# Varying a minibinder against Immunity protein 53

The starting design is a 65-residue minibinder that lays its third helix across the strands of Immunity protein 53, from Actinomycetes, while its second helix reaches a neighbouring loop. All structures and outcomes here are computed predictions rather than measurements, and real binding may differ.

Target sequence: MHDEYDELAPDVWTWLQAWYVTQCDGEWEHEFGVKIETVDNPGWSVDIDIAHTGLAGKPYGRQQVHRSQHDWVITWEENSHFHAACGPLNLGEALHTFRQWAEMHAPHTKNGRP

Starting design: SEKEIARILIEAYNKGELPLDKREDIKEIFALAKRVLEEADEKEMEFQAGLQNFIVRLNAILKKQ

A model of the two together, with the target as the first chain:
């Protein structure tokens, strides 16, 4: 029936947009959301407010991957915000880490799972 | 050396013993950490990772002000 909604999300950007739509309730998107900006490392910073989402209260262990001076990703949760910082070419990887966490805690419905 | 200073600062920060209440001091430490990172040996991967994390945390503090 809704196979196109259950199919593999092709890329993290398409997934993030779908996730964002799921959070929109007429109020969340006015004060909260996703912030992506450049930082002086150089690299990128990601800040996602998860306080009123399905991720609220879910544990997230800080992670750090370092492969070279410009190839690195750091992710953590603090004060109900998901944070990432990464090298100049690692933005997709940082967002994929958020996707993995969000999909891990996706609610189970109608499968009779206890 | 700046490398030794950076190691001391990172250790103090990780122990919660580094006072970071003045924006001018945070900017100075940030610049030092960046200089040290740019000259760090590629084989010193753990040190480089520590520097990146330190720089990230300093940026987060500066944004809150």

On binder helix 3, M45, Q48 and A49 gather around the target's H66, and Q52 hydrogen-bonds to target N41 and the backbone of Q69. Binder V56 sits against the target's W72, W76 and A85, while N53 hydrogen-bonds to target R62. Binder R57 and K64 form salt bridges with target E78, and K63 with target E37. From helix 2, F30 and K34 meet target D40. Each step mutates the best design so far, called the parent, and is compared with it.

1. What does K34R, in binder helix 2, do to the design?

Result: The variant is about level with the parent in silico. K34 hydrogen-bonds to the backbone of target D40 and rests against that residue. Arginine keeps the bond and loses the packing, while binder I55 settles against target N41. Either long, basic side chain seems able to serve here, and the parent keeps K34.

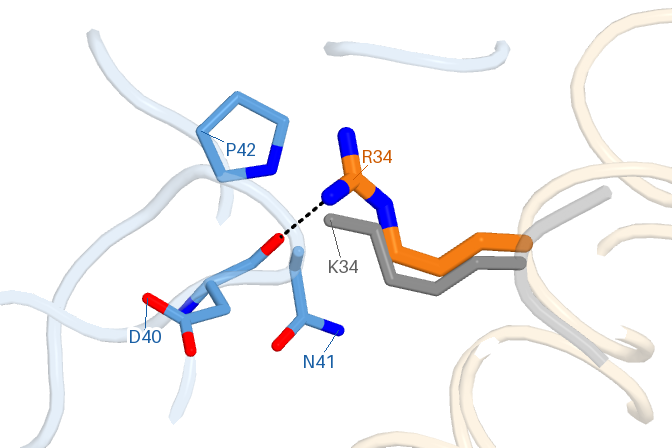
K34R is shown near target D40, N41 and P42, with the old side chain gray, the new one orange and the target's residues blue. Only one of the repeated predictions is pictured each time, with dashes for its possible hydrogen bonds; the text follows the consensus of the predictions, so the two can differ.

2. How does the binder fare with L37T+G50T, which puts a threonine in both helix 2 and helix 3?

Result: It underperforms in silico by a wide margin, and both mutations are dropped. In the parent, L37 only grazes target Q69, and G50 has no consistent partner on the target. The variant cannot be placed reliably, so contacts do not explain the loss. Threonine's branched side chain is often unfavorable in helices, but either mutation could be responsible.

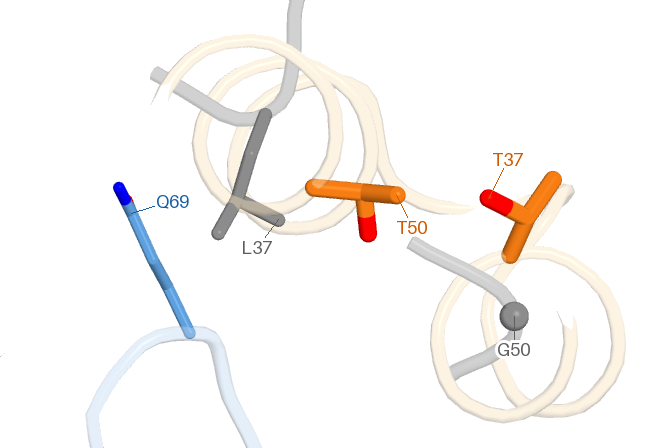
L37T+G50T is overlaid on the parent's pose, with target Q69 drawn.

3. What follows from E38R+K63T?

Result: This pair underperforms the parent in silico and is set aside. Binder E38 has only a glancing contact with target Q69, whereas K63 forms a salt bridge with target E37 and a hydrogen bond with target S45. The variant's position on the target is uncertain. A short, neutral threonine could not keep that salt bridge, which is a plausible cause, though E38R may contribute.

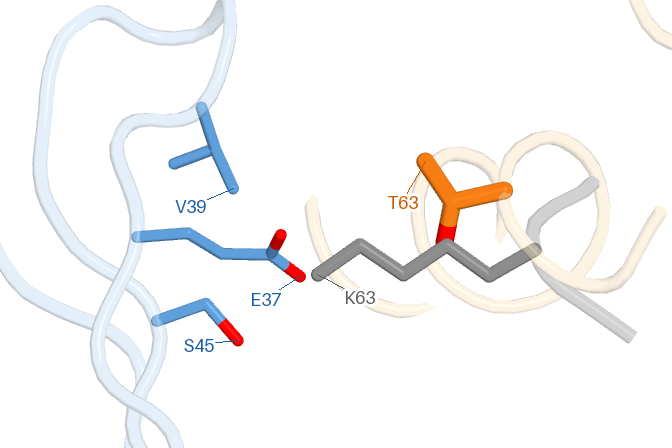
K63T is overlaid on the parent's pose beside target E37, V39 and S45.

4. F30K exchanges an aromatic ring in helix 2 for a positive charge. How does it compare?

Result: F30K outperforms the parent in silico and is carried forward. Phenylalanine merely leans on target D40, while lysine forms a salt bridge with it, probably a better match for an acidic loop residue. Elsewhere, binder N59 gains a hydrogen bond to D40 and I55 meets target N41, although K63 loses its bond to target S45.

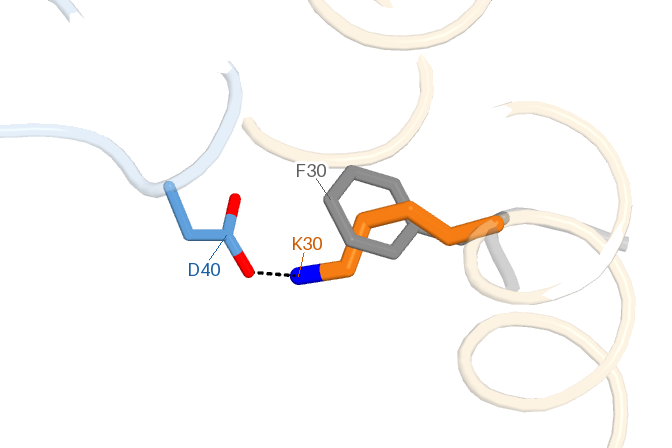
F30K is shown with target D40.

5. What happens when E38A+A60E is added?

Result: The variant outperforms in silico and becomes the parent. Binder position 38 still just brushes target Q69. A60 had no stable contact, but E60 lies against target W76 and forms a salt bridge with R62, despite the like charge of target E78 nearby. Binder R57 also comes against R62, K63 regains target S45, and K64 pairs with E78. The contacts point toward A60E, but neither mutation is tested alone.

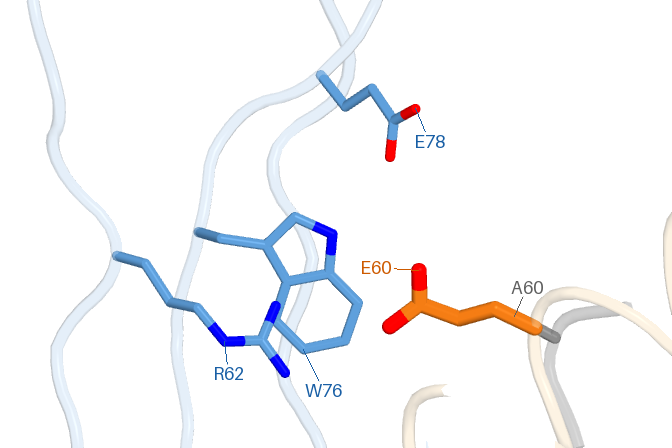
A60E is shown with target R62, W76 and E78.

6. What does reversing the charge with E60K do?

Result: In silico there is little to choose between them, so E60 stays. Lysine gives up the salt bridge with target R62, stays against W76, and adds packing and a hydrogen bond with target H83. Binder R57 shifts from R62 to W76 and E78, while K63 loses target S45 and K64 loses E78. These exchanges may cancel, suggesting that position 60 accepts either charge.

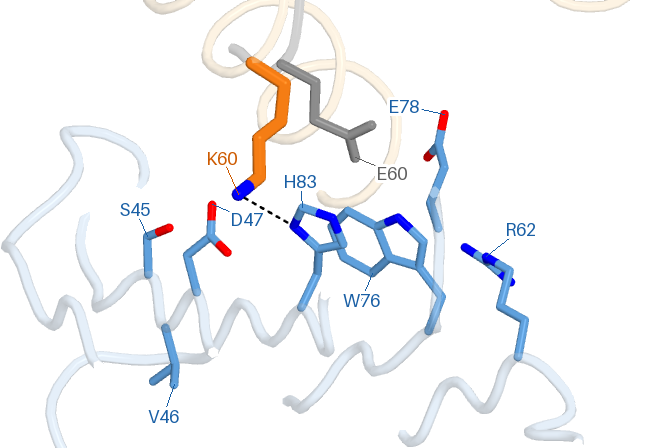
E60K is shown among target residues including R62, W76, E78 and H83.

7. How does L37F, a larger side chain in helix 2, perform?

Result: It underperforms in silico, and L37 is retained. In this parent, L37 rests against target Q69 and makes a backbone hydrogen bond with it. Phenylalanine preserves both interactions and also reaches target H66. The contacts do not account for the decline, and they show that touching more of the target need not improve a design.

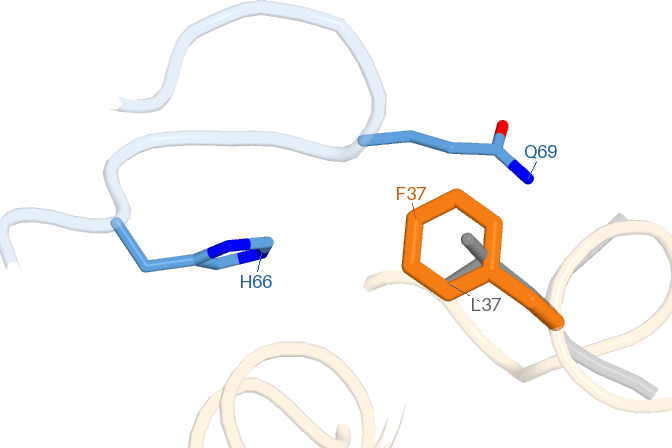
L37F is shown with target H66 and Q69.

8. What is the effect of M45E in helix 3?

Result: The mutant underperforms the parent in silico and is not kept. Binder M45 lies along target H66 and R67, whereas glutamate hardly reaches either and makes no salt bridge with the arginine. Binder K63 also loses its bond to target S45. This site appears to prefer a flexible, nonpolar side chain, even with a positive charge close by.

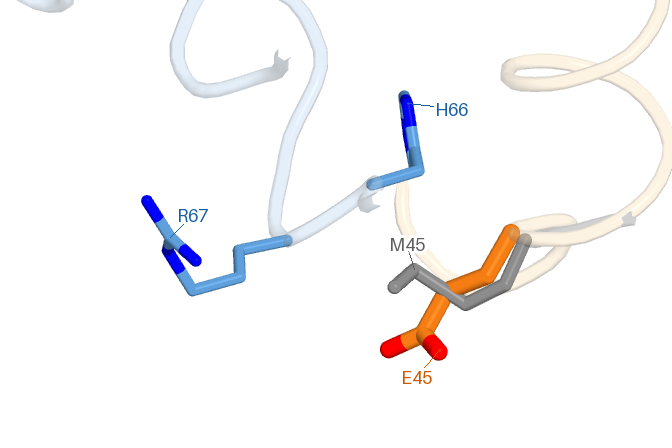
M45E is shown with target H66 and R67.

9. E60Q removes a charge while preserving size. Where does it stand?

Result: It roughly matches the parent in silico, which stays unchanged. Glutamine remains against target W76, shedding both the attraction to R62 and the repulsion from E78. Binder R57 loses contact with R62, and K63 with target S45. Glutamate, lysine and glutamine fare alike and all meet W76, so reaching that ring probably matters more than charge.

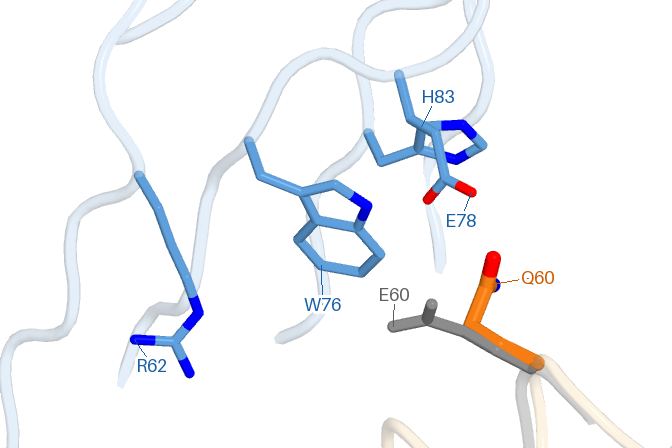
E60Q is shown with target R62, W76, E78 and H83.

10. How does the design respond to L37H+Q52I?

Result: It underperforms heavily in silico and is discarded. The parent's L37 contacts target Q69, while Q52 links target N41 and the Q69 backbone through hydrogen bonds and lies against W72. No dependable pose emerges for the variant. Isoleucine has no side-chain amide to make those bonds, a likely cost, but its effect cannot be separated from that of L37H.

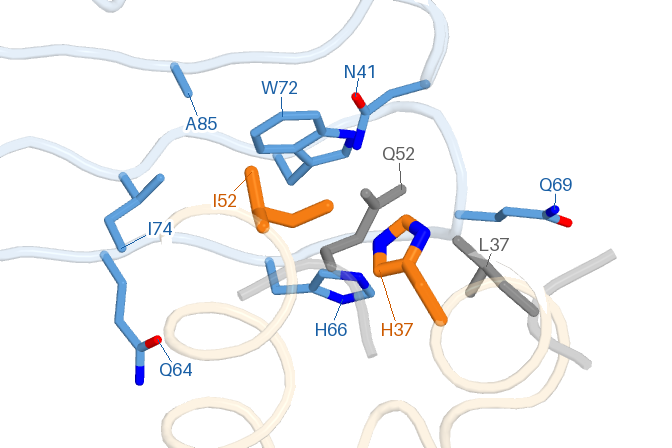
L37H+Q52I is shown among target residues including N41, H66, Q69 and W72.

11. What comes of shortening a polar side chain in helix 3 with N53S?

Result: N53S outperforms in silico, giving a new parent. Asparagine hydrogen-bonds to target R62 and touches target I74, and serine keeps only the bond. Meanwhile, binder R57 leaves R62 and forms a salt bridge with target E78. The smaller residue may let the surrounding charged side chains arrange themselves more favorably.

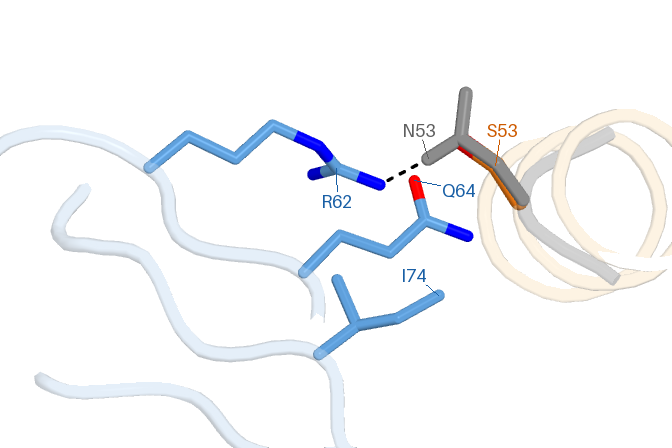
N53S is shown with target R62, Q64 and I74.

12. What does Q52R+E60F do along helix 3?

Result: By a large margin, it underperforms in silico, so the parent stands. Binder R52 stays against target W72 but trades glutamine's bonds to N41 and the Q69 backbone for a bond to H66. Binder E60 now contacts only target W76, and phenylalanine extends that to E78 and H83. Binder S53 gains a bond to target Q64, but L37 loses Q69 and M45 loses H66. Disruption around position 52 would fit step 10 as well, though neither step isolates it.

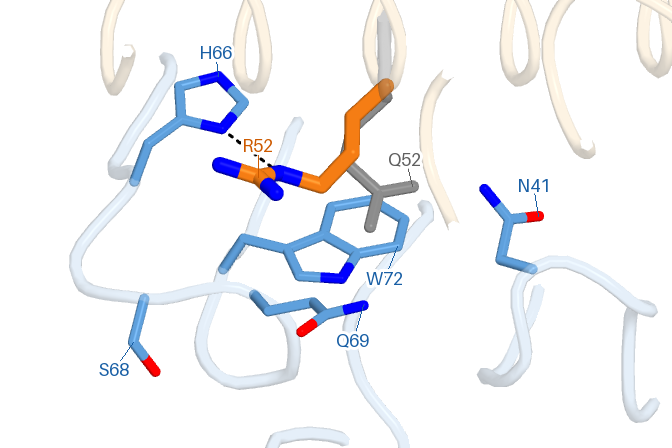
Q52R is shown with target N41, H66, S68, Q69 and W72.

13. How does K30L+A49E compare with the parent?

Result: The pair greatly underperforms in silico and is left behind. Leucine at binder position 30 loses the salt bridge with target D40 and finds no lasting contact, and K34 loses its bond to the D40 backbone. Binder E49 keeps alanine's backbone bond to target Q64 and its contact with H66, adding packing against Q64. Given step 4, the weakened hold on D40 is the likelier cause, although A49E may carry its own cost.

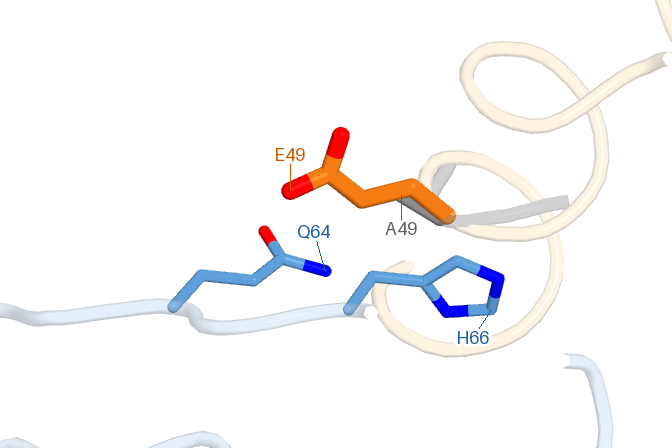
A49E is shown with target Q64 and H66.

14. What happens with K63M, near the end of helix 3?

Result: This single mutation underperforms severely in silico, and K63 stays. Methionine is similar in length to lysine and settles against target V39, but it loses the salt bridge with target E37 and the hydrogen bond with target S45. Since the S45 bond also disappears in steps 4, 6 and 9 without a net penalty, the charge pair is probably what matters.

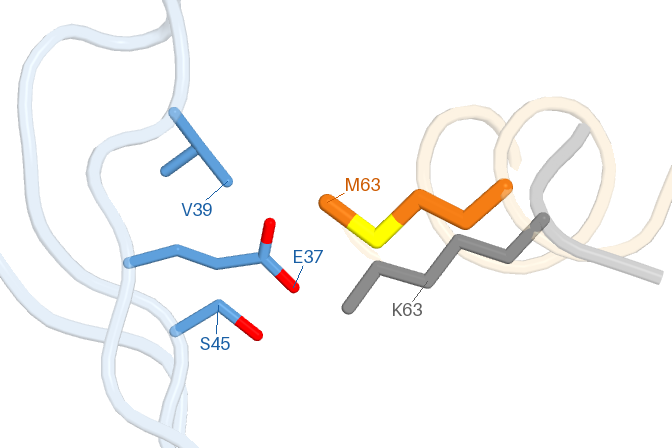
K63M is shown with target E37, V39 and S45.

15. Where does A38Y+N59S leave the design?

Result: It underperforms the parent sharply in silico, and neither mutation is kept. Tyrosine at binder position 38, like alanine, only skims target Q69. Binder N59 hydrogen-bonds to target D40, which the shorter serine scarcely reaches. Losing that bond may explain the drop, but an effect of the bulky tyrosine cannot be excluded.

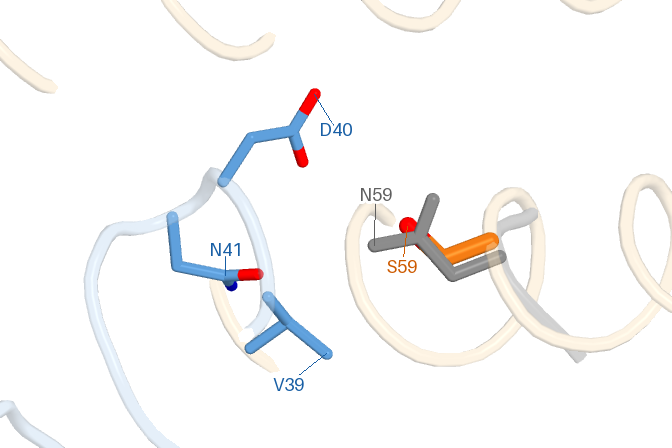
N59S is shown with target V39, D40 and N41.

16. What is the outcome of L37I+R57D?

Result: The variant outperforms the parent in silico, and both mutations are kept. Binder I37 retains the backbone hydrogen bond to target Q69 without leucine's packing. At position 57, arginine's salt bridge with target E78 gives way to aspartate's with target R62. An acid may suit this spot because it complements R62 while binder K64 still pairs with E78, though L37I could share the credit.

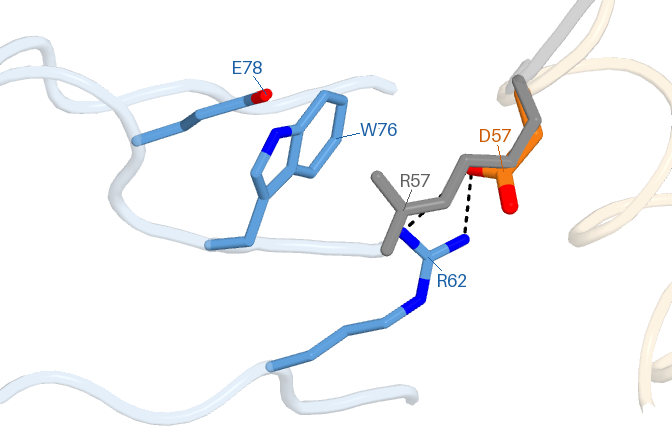
R57D is shown with target R62, W76 and E78.

The best design overall is the one from step 16, which carries F30K+L37I+E38A+N53S+R57D+A60E. It far outperforms the starting design in silico, and its interface is predicted with confidence.

Final design: SEKEIARILIEAYNKGELPLDKREDIKEIKALAKRVIAEADEKEMEFQAGLQSFIVDLNEILKKQ

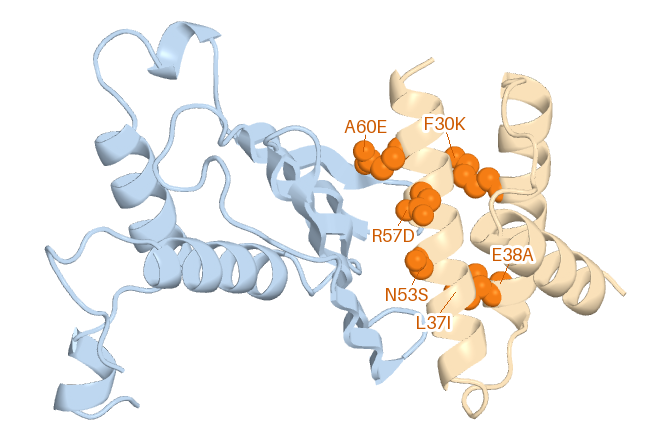
The whole final complex is shown with the target pale blue, the binder pale orange and the side chains that differ from the start as orange spheres.

For this target, the predictions favor a helix with a compact nonpolar center and well-placed polar groups around it. Binder V56 sits among target W72, I74, W76 and A85, while Q48 and A49 meet H66, although V56 and Q48 are never varied and A49 never alone. Methionine is preferred to glutamate at binder position 45, against target H66 and R67. Q52 and N59 offer amides to the target's loops, and every variant replacing either fares far worse, always alongside another mutation.

The predictions also favor charges matched to their local partners: lysine at binder position 30 and a basic residue at 34 for target D40, lysine at 63 for target E37, and the unvaried K64 for target E78. Target R62 is well served by a small serine at binder position 53 and, less certainly, aspartate at 57. Position 60 accepts glutamate, lysine or glutamine, each long enough to reach target W76. The clearest things to avoid in the modelled binder are trading the charge at 63 for a nonpolar contact, placing glutamate at 45, and using phenylalanine at 30 or 37.